The target was a GAF domain-containing protein from Agrilactobacillus, possibly a single domain of it, with this sequence: MVDPVQENNYESLVEEIYQMSHYDFVGIALQNSDALGQIKWRYVRGNTSQRYQRIVLRNGLGIAGLVLRTGQPFYDNDLNRKPQDFMYTPITVVEKLTSAAAIPLLSADHQQVTGVLLAGYRHGENVSHETISNLRYYLRRA

The starting design was a 92-residue minibinder: MTIKEYFEMMKDLVDQIRYEAEYDEDALYNTVVIFGNVQKLFLEDHAPDDKELVETWEALDKRANDVTDGNFKSHIDDLIELYEAIKETYGN

Modelled complex:
């Protein structure tokens, strides 16, 4: 799954994105290294509480779940207006995000989606394809 | 969303919480977070001036930052009690 060297890079990546950009929240969720483990938020910056630790991600639902299922990036600028969509992305509720963008993280051999990198805003700022490109830029350089 | 649609969603979430508390504890926290947020959205859309219910929700949301394994069941019970109060006031 995810090896220790890759996880160290992800911790530094979250820190760099948060320090060098203007996002209110940056996080990486990863599959537990115990192989059959849950996907959980492992590295976060800008969080307002420790509630993220209790979240278990599910495939196929919400921004992060869609990224995990499809391997494709997603974003949403209207996180607080559609309760049906909102049900599926607990991190955006917990951190009170109004917009977020997410991209997939791949295993070392590039055969599997093993996680998600998400960044978002709390105060109505928009995300876009350029946000996706920005996250990819940092990921490539990590 | 209409009042009816909100109550259908909240009922389904209560049922899901009760199921997950017994059979899928890994999913339970997520569902509780979503349930609290659906209550917030209902209040904002249909009862923004109901100070008693709004302040109750705000107190529970603030306490959610301090939830532990030891008090999580009590937090769930309090959210369900708020749902019942909302339902009694707006559900008929």
């Amino acid at each position: 799954m995810v090896d220790p060297v890759q996880e160290n890079n992800y911790e530094s990546l979250v820190e760099e994105i948060y320090q060098m950009s203007h996002y209110d929240f940056v996080g990486i969720a990863l599959q537990n290294s115990d192989a059959l483990g849950q996907i959980k938020w492992r590295y976060v910056r800008g969080n307002t509480s420790q509630r993220y630790q209790r979240i278990v991600l599910r495939n196929g639902l919400g921004i992060a779940g869609l990224v995990l299922r499809t391997g494709q990036p997603f974003y949403d600028n209207d996180l607080n207006r559609k309760p049906q969509d909102f049900m599926y992305t607990p991190i955006t509720v917990v951190e009170k995000l109004t917009s977020a963008a997410a991209i997939p993280l791949l295993s070392a051999d590039h055969q599997q989606v093993t996680g998600v990198l998400l960044a978002g805003y709390r105060h109505g700022e928009n995300v876009s394809h350029e946000t996706i490109s920005n996250l990819r830029y940092y990921l490539r350089r990590a | 969303m209409t009042i009816k649609e909100y109550f259908e969603m909240m009922k389904d979430l209560v049922d899901q919480i009760r199921y997950e508390a017994e059979y899928d504890e890994d999913a339970l926290y997520n569902t509780v977070v979503i349930f609290g947020n659906v209550q917030k959205l209902f209040l904002e859309d249909h009862a923004p001036d109901d100070k008693e219910l709004v302040e109750t929700w705000e107190a529970l949301d603030k306490r959610a930052n301090d939830v532990t394994d030891g008090n999580f069941k009590s937090h769930i019970d309090d959210l369900i009690e708020l749902y019942e109060a909302i339902k009694e006031t707006y559900g008929n």

The site on the target combined a largely nonpolar helical patch (Pro83, Phe86, Met87, Pro90, Val93 and Val94) with the positive side chains of Arg51, Arg54, Arg58, Arg81 and Lys96. The binder met it mainly through helix 2, with further contacts from helices 1 and 3 and from loops. All structures and changes in binding described here came from computation, not experiment. Each candidate was made from, and compared with, the best design so far, called the working design.

## Candidate 1: positions 34 and 61

Swapping isoleucine 34 to valine in helix 2 and aspartate 61 to lysine in helix 3 was computed to be strongly unfavorable. Ile34 had rested against target Met87, and Asp61 had formed salt bridges with target Arg51 and Lys96. Afterward, the binder could not be placed reliably. A lysine facing positive neighbors was a plausible cause, but the swaps were not tested separately.

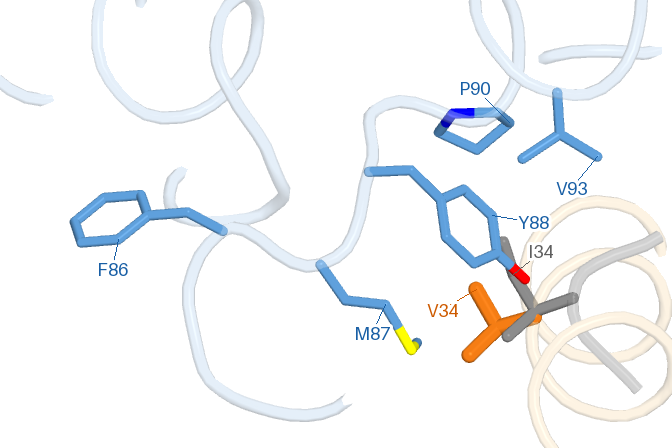
The swap of isoleucine 34 to valine near target Phe86, Met87 and Pro90, with the old side chain gray, the new one orange and target residues blue. Only one of the repeated predictions is pictured each time, with dashes for its possible hydrogen bonds; the text counts only contacts that most of the models share.

## Candidate 2: position 37

With asparagine 37 changed to phenylalanine in helix 2, the binder was predicted to bind more weakly. Asn37 had lain against target Val93. The ring kept that contact and reached target Asn80, but binder Val33 lost touch with target Pro90. The added contact may have been a poor trade for the polar amide.

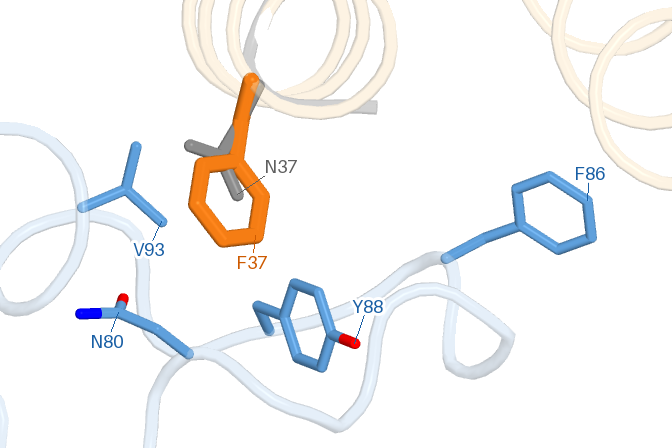
Asparagine 37 to phenylalanine, with target Asn80, Phe86, Tyr88 and Val93.

## Candidate 3: position 27

Alanine 27 to arginine, also in helix 2, was computed to be highly unfavorable. The alanine had only grazed target Arg58, and the variant had no dependable binding arrangement. A long, positive side chain so near another arginine probably brought repulsion, crowding or both.

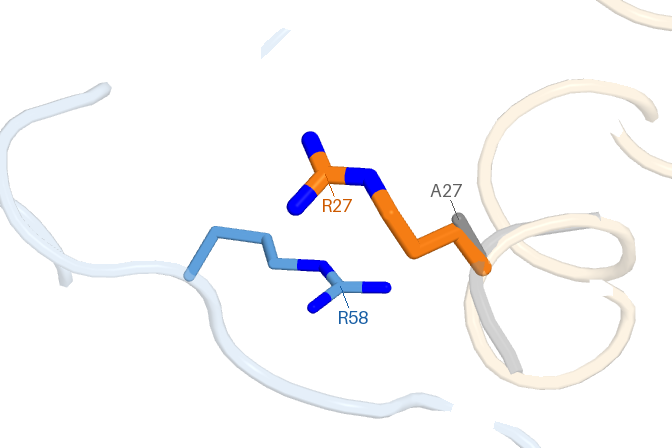
Alanine 27 to arginine beside target Arg58, with the variant laid onto the earlier design's pose.

## Candidate 4: position 1

Changing methionine 1 to lysine left predicted binding essentially unchanged. Met1, in the loop at the binder's N-terminus, had packed against target Pro83, which the lysine only brushed. That packing seemed to contribute little, and the starting sequence remained the working design.

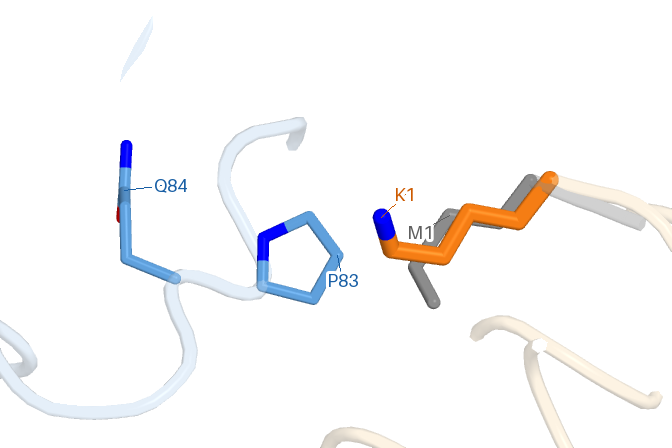
Methionine 1 to lysine, near target Pro83 and Gln84.

## Candidate 5: position 37

The candidate carrying asparagine 37 to glutamine was predicted to bind more tightly. Longer by one methylene group, Gln37 kept the contact with target Val93, added packing against target Tyr88 and hydrogen-bonded to the backbone of target Asn80. Binder Val33 lost its contact with target Pro90, as it had with phenylalanine, so that loss alone could not account for the earlier result. An amide able to reach the backbone was the likelier difference. Gln37 entered the working design.

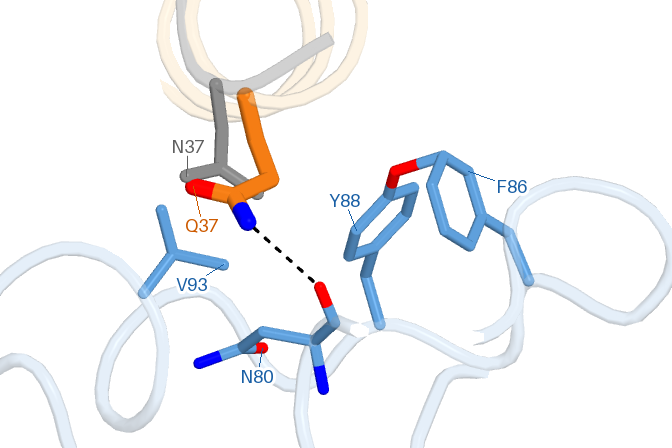
Asparagine 37 to glutamine, among target Asn80, Phe86, Tyr88 and Val93.

## Candidate 6: position 1

Methionine 1 to tyrosine was computed to be unfavorable. In the working design, Met1 lay against target Pro83 and Gln84. Tyrosine kept the proline contact and hydrogen-bonded to Gln84, but binder Leu41 came away from Pro83. Accommodating the ring may have cost more in neighboring packing than the hydrogen bond returned.

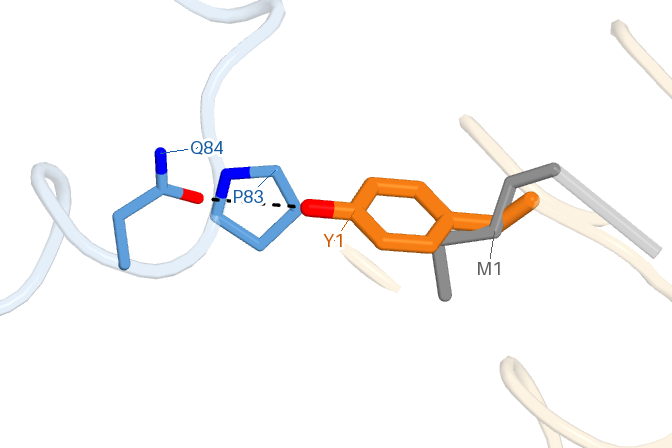
Methionine 1 to tyrosine, beside target Pro83 and Gln84.

## Candidate 7: position 41

Leucine 41 to glutamine, farther along helix 2, was computed to be about neutral. The leucine had packed against target Arg81, Pro83 and Phe86, and glutamine retained the contacts with Pro83 and Phe86. The position apparently did not require a hydrophobic side chain, but the swap was not kept.

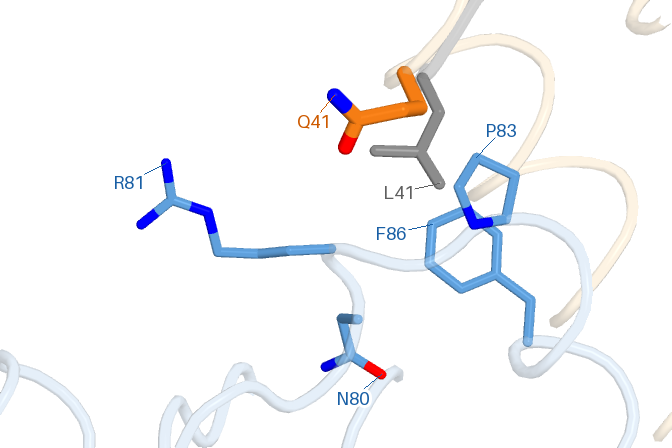
Leucine 41 to glutamine, with target Asn80, Arg81, Pro83 and Phe86.

## Candidate 8: position 41

Tighter binding was predicted for leucine 41 to asparagine. Asn41 gave up the leucine's packing against target Arg81, Pro83 and Phe86 and instead hydrogen-bonded to the backbone of target Asn80. Binder Gln37 also settled against Asn80. The shorter side chain seemed to place its amide where glutamine's had not fitted, showing how the best length can differ between neighboring helical turns. Asn41 joined Gln37 in the working design.

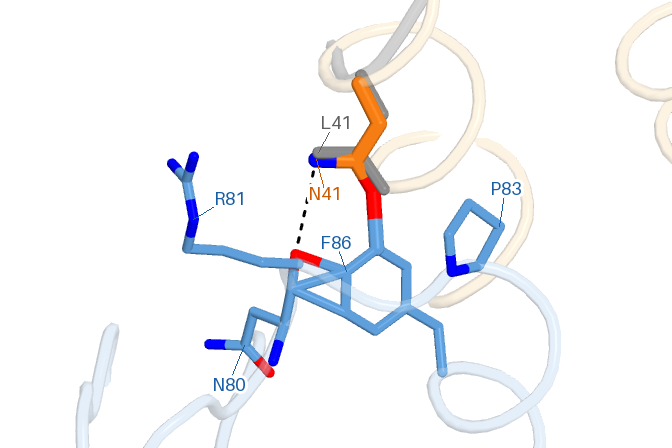
Leucine 41 to asparagine, with target Asn80, Arg81, Pro83 and Phe86.

## Candidate 9: positions 30 and 33

Swapping both asparagine 30 and valine 33 to methionine, in the middle of helix 2, was predicted to weaken binding greatly. Asn30 had hydrogen-bonded to the backbone of target Val56 and touched target Pro90, while Val33 had nestled against target Pro90, Val93 and Val94. No trustworthy pose emerged for the variant. Methionine could not replace the amide's hydrogen bond and may have been too long at either position, though the blame could not be divided.

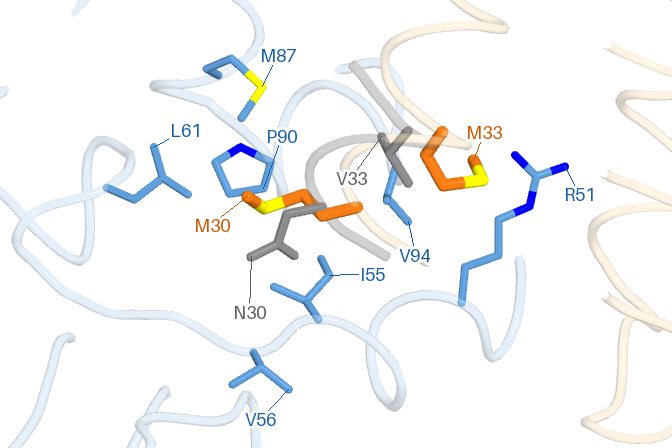
Asparagine 30 and valine 33 to methionine, near target Ile55, Val56, Pro90 and Val94.

## Candidate 10: position 34

For isoleucine 34 to proline, the prediction was weaker binding. The residue's contact moved from target Met87 to Phe86. Elsewhere, binder Asp26 lost its hydrogen bond to target Gln38, and binder Gln37 lost its bond to the target Asn80 backbone. Proline lacks the backbone NH that a helix relies on, so a distortion of helix 2 could explain losses on both sides of the swap.

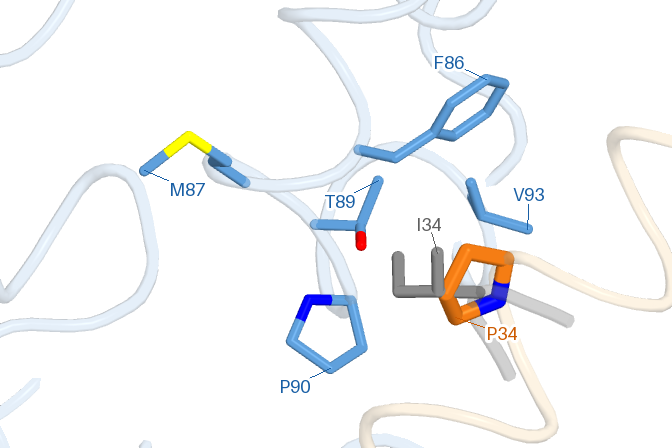
Isoleucine 34 to proline, with target Phe86, Met87, Pro90 and Val93.

## Candidate 11: positions 68 and 69

Threonine 68 to alanine and aspartate 69 to serine, in the loop after helix 3, were together computed to be very unfavorable. Thr68 had made only glancing contact with target Arg54, whereas Asp69 had formed a salt bridge with it. Neither replacement kept a stable hold on the target. The lost charge pair was the natural suspect, although this candidate did not isolate it.

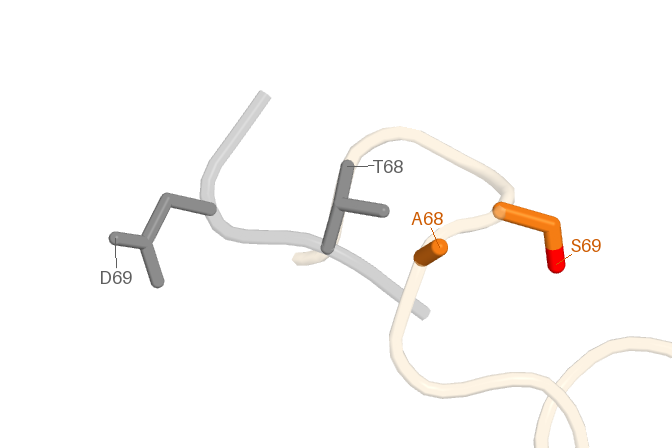
Threonine 68 to alanine and aspartate 69 to serine, with the old binder laid onto the new pose and no target residue close enough to draw.

## Candidate 12: position 34

Isoleucine 34 to aspartate gave a candidate predicted to bind much more weakly. The packing against target Met87 disappeared, and Asp34 found no lasting partner. Binder Asn41 gained packing and a hydrogen bond with target Arg81, but these did not compensate. A carboxylate is costly to remove from water, and this nonpolar part of the target probably offered nothing in return.

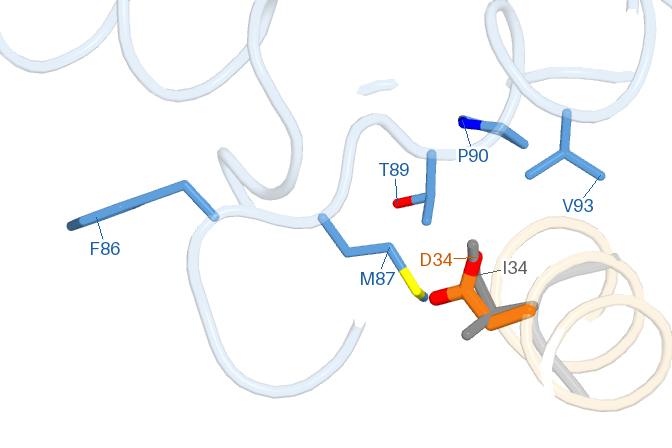
Isoleucine 34 to aspartate, with target Phe86, Met87, Pro90 and Val93.

## Candidate 13: position 38

Trimming valine 38 to alanine in helix 2 was computed to be unfavorable. Valine had just reached target Pro83, alanine just reached target Phe86, and binder Asn41 again gained its contacts with target Arg81. These changes did not explain the result, though valine may have helped fill the space beside the patch.

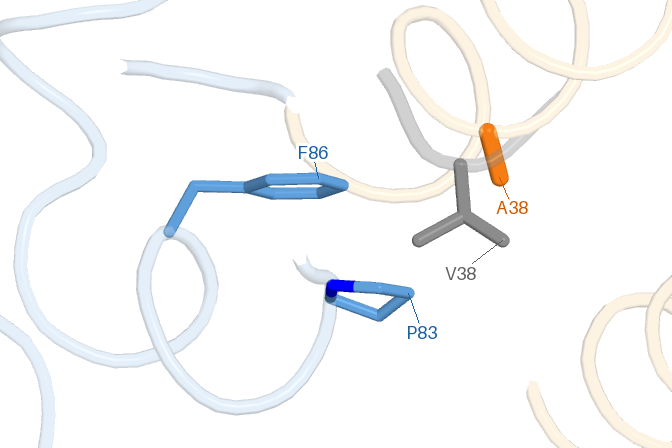
Valine 38 to alanine, near target Pro83 and Phe86.

## Candidate 14: positions 16 and 64

Far weaker binding was predicted when glutamine 16 was swapped to phenylalanine in helix 1 and alanine 64 to tyrosine in helix 3. Gln16 had made no consistent contact, while Phe16 packed against target Met87. Ala64 had sat against target Arg51, while Tyr64 only skimmed target Arg54.

The whole binder shifted. Its Asp26 left target Gln38 and replaced binder Asp24 as the partner of target Arg58, its Thr31 met target Met87, and its Met1 left target Pro83. Either ring, or both, might have pushed the binder out of place.

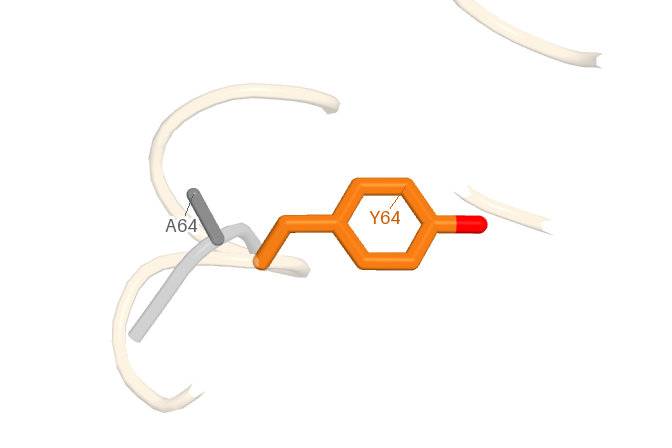
Alanine 64 to tyrosine, with the old binder laid onto the new pose and no target residue near enough to show.

## Candidate 15: position 69

The single swap of aspartate 69 to isoleucine was computed to be severely unfavorable. The loop's salt bridge with target Arg54 gave way to a faint contact, and binder Asp61 also lost its salt bridge with target Arg51. Binder Asn41 gained contacts with target Arg81, again without offsetting the loss. Alongside the serine variant, this suggested that the negative charge at position 69 helped anchor this side of the interface.

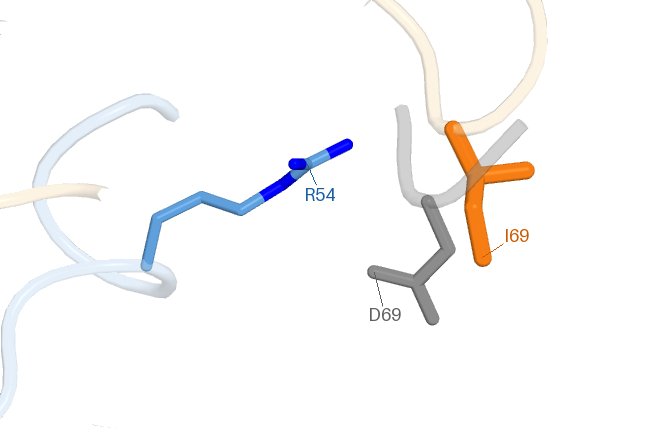
Aspartate 69 to isoleucine, beside target Arg54.

## Candidate 16: positions 1 and 37

Combining methionine 1 to alanine with glutamine 37 to lysine was predicted to weaken binding sharply. Met1 had touched target Pro83, and Gln37 had bonded to the target Asn80 backbone while packing against Asn80 and Val93. The variant adopted a different pose, in which Ala1 grazed target Gln72 and Lys37 lay against target Tyr88 and formed salt bridges with target Asp76 and Asp85. The new charge may have drawn the binder toward these acids, though the alanine's share was unknown. New salt bridges were thus no guarantee of a better design.

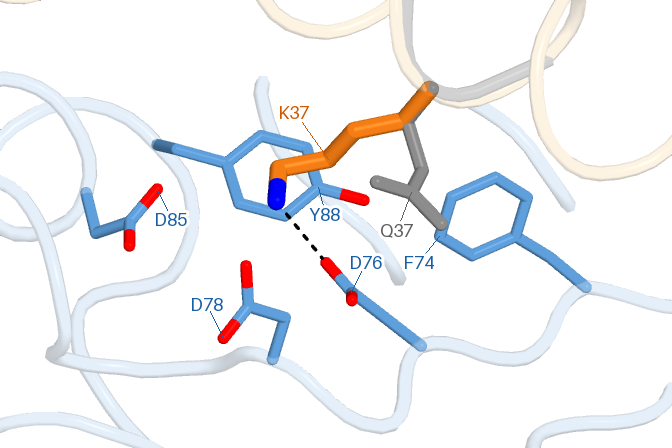
Glutamine 37 to lysine, near target Asp76, Asp85 and Tyr88, with the old binder laid onto the new pose.

## Candidate 17: positions 11 and 34

Lysine 11 to glutamate in helix 1, together with isoleucine 34 to alanine, was computed to be favorable. Neither residue at position 11 made a persistent target contact. Ala34 packed against target Phe86 in place of Met87. Binder Asn30 now packed against target Met87 and hydrogen-bonded to its backbone, and binder Val38 met Phe86.

A small, helix-friendly residue may have let helix 2 sit closer without proline's distortion or aspartate's charge. Glu11 could also have helped by making the binder more negative toward a positive site, so neither swap could claim the gain alone. Both passed into the working design.

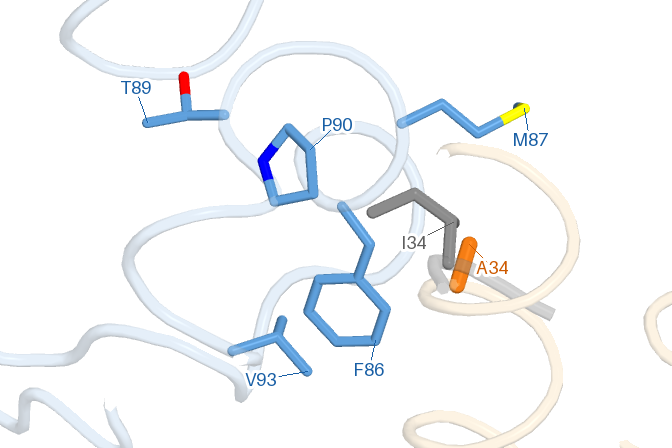
Isoleucine 34 to alanine, with target Phe86, Met87, Pro90 and Val93.

## Candidate 18: position 41

With asparagine 41 swapped to tryptophan, the binder was predicted to bind far more weakly. Asn41 had hydrogen-bonded to the target Asn80 backbone and to target Arg81, against which it also packed. Tryptophan kept the backbone bond and spread across target Asn80, Arg81, Pro83 and Phe86, but lost the bond to Arg81. Binder Gln37 also lost its bond to Asn80, and binder Val38 left Phe86. The bulky ring appeared to gain contacts at its neighbors' expense.

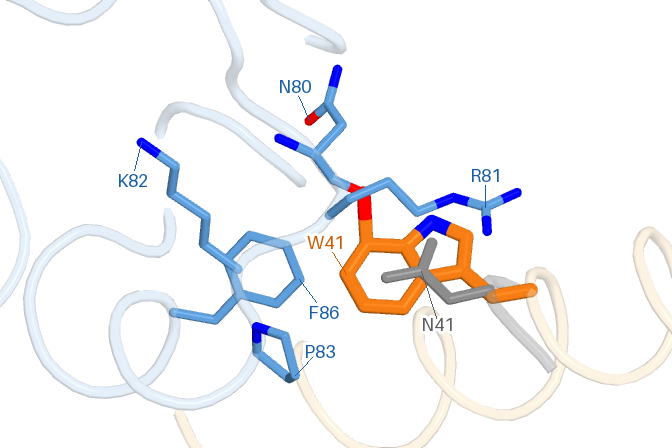
Asparagine 41 to tryptophan, among target Asn80, Arg81, Pro83 and Phe86.

## The final design

Candidate 17 was the best design overall and was predicted to bind much more tightly than the start, with a confidently modelled interface. It carried lysine 11 to glutamate, isoleucine 34 to alanine, asparagine 37 to glutamine and leucine 41 to asparagine.

Its sequence was: MTIKEYFEMMEDLVDQIRYEAEYDEDALYNTVVAFGQVQKNFLEDHAPDDKELVETWEALDKRANDVTDGNFKSHIDDLIELYEAIKETYGN

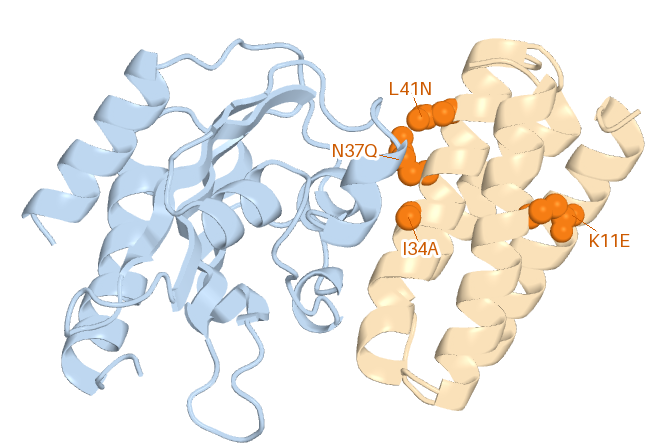
The whole final complex, with the target pale blue, the binder pale orange and the side chains that differ from the start as orange spheres.

## What this target wanted from a binder

The predictions favored a helix 2 with compact, uncharged side chains against the nonpolar patch: binder Val33 on target Pro90, Val93 and Val94, and binder Ala34 and Val38 on target Phe86, although Ala34 was tested only alongside Glu11. They also favored amides of the right length to reach the target's backbone. Binder Gln37 and Asn41 both bonded to target Asn80, the best-supported gains, while binder Asn30 bonded to target Val56 and Met87.

Around this center, the predictions favored acids facing the target's positive residues, most clearly binder Asp69 opposite Arg54. Binder Asp61 paired with target Arg51 and Lys96. The untested binder residues Glu44 and Asp45 paired with target Arg81, and binder Tyr29 and Asp26, also untested, hydrogen-bonded to target Arg51 and Gln38, respectively.

The predictions disfavored aromatic rings at binder positions 1, 37 and 41, proline or aspartate at 34, alanine at 38, arginine at 27 and loss of the acid at 69. Evidence from paired swaps, which was less certain, also argued against lysine at 37 or 61 and extra bulk at 16, 30, 33 or 64. Overall, side chains that fitted closely and preserved their neighbors' contacts were favored over those that simply touched more of the target.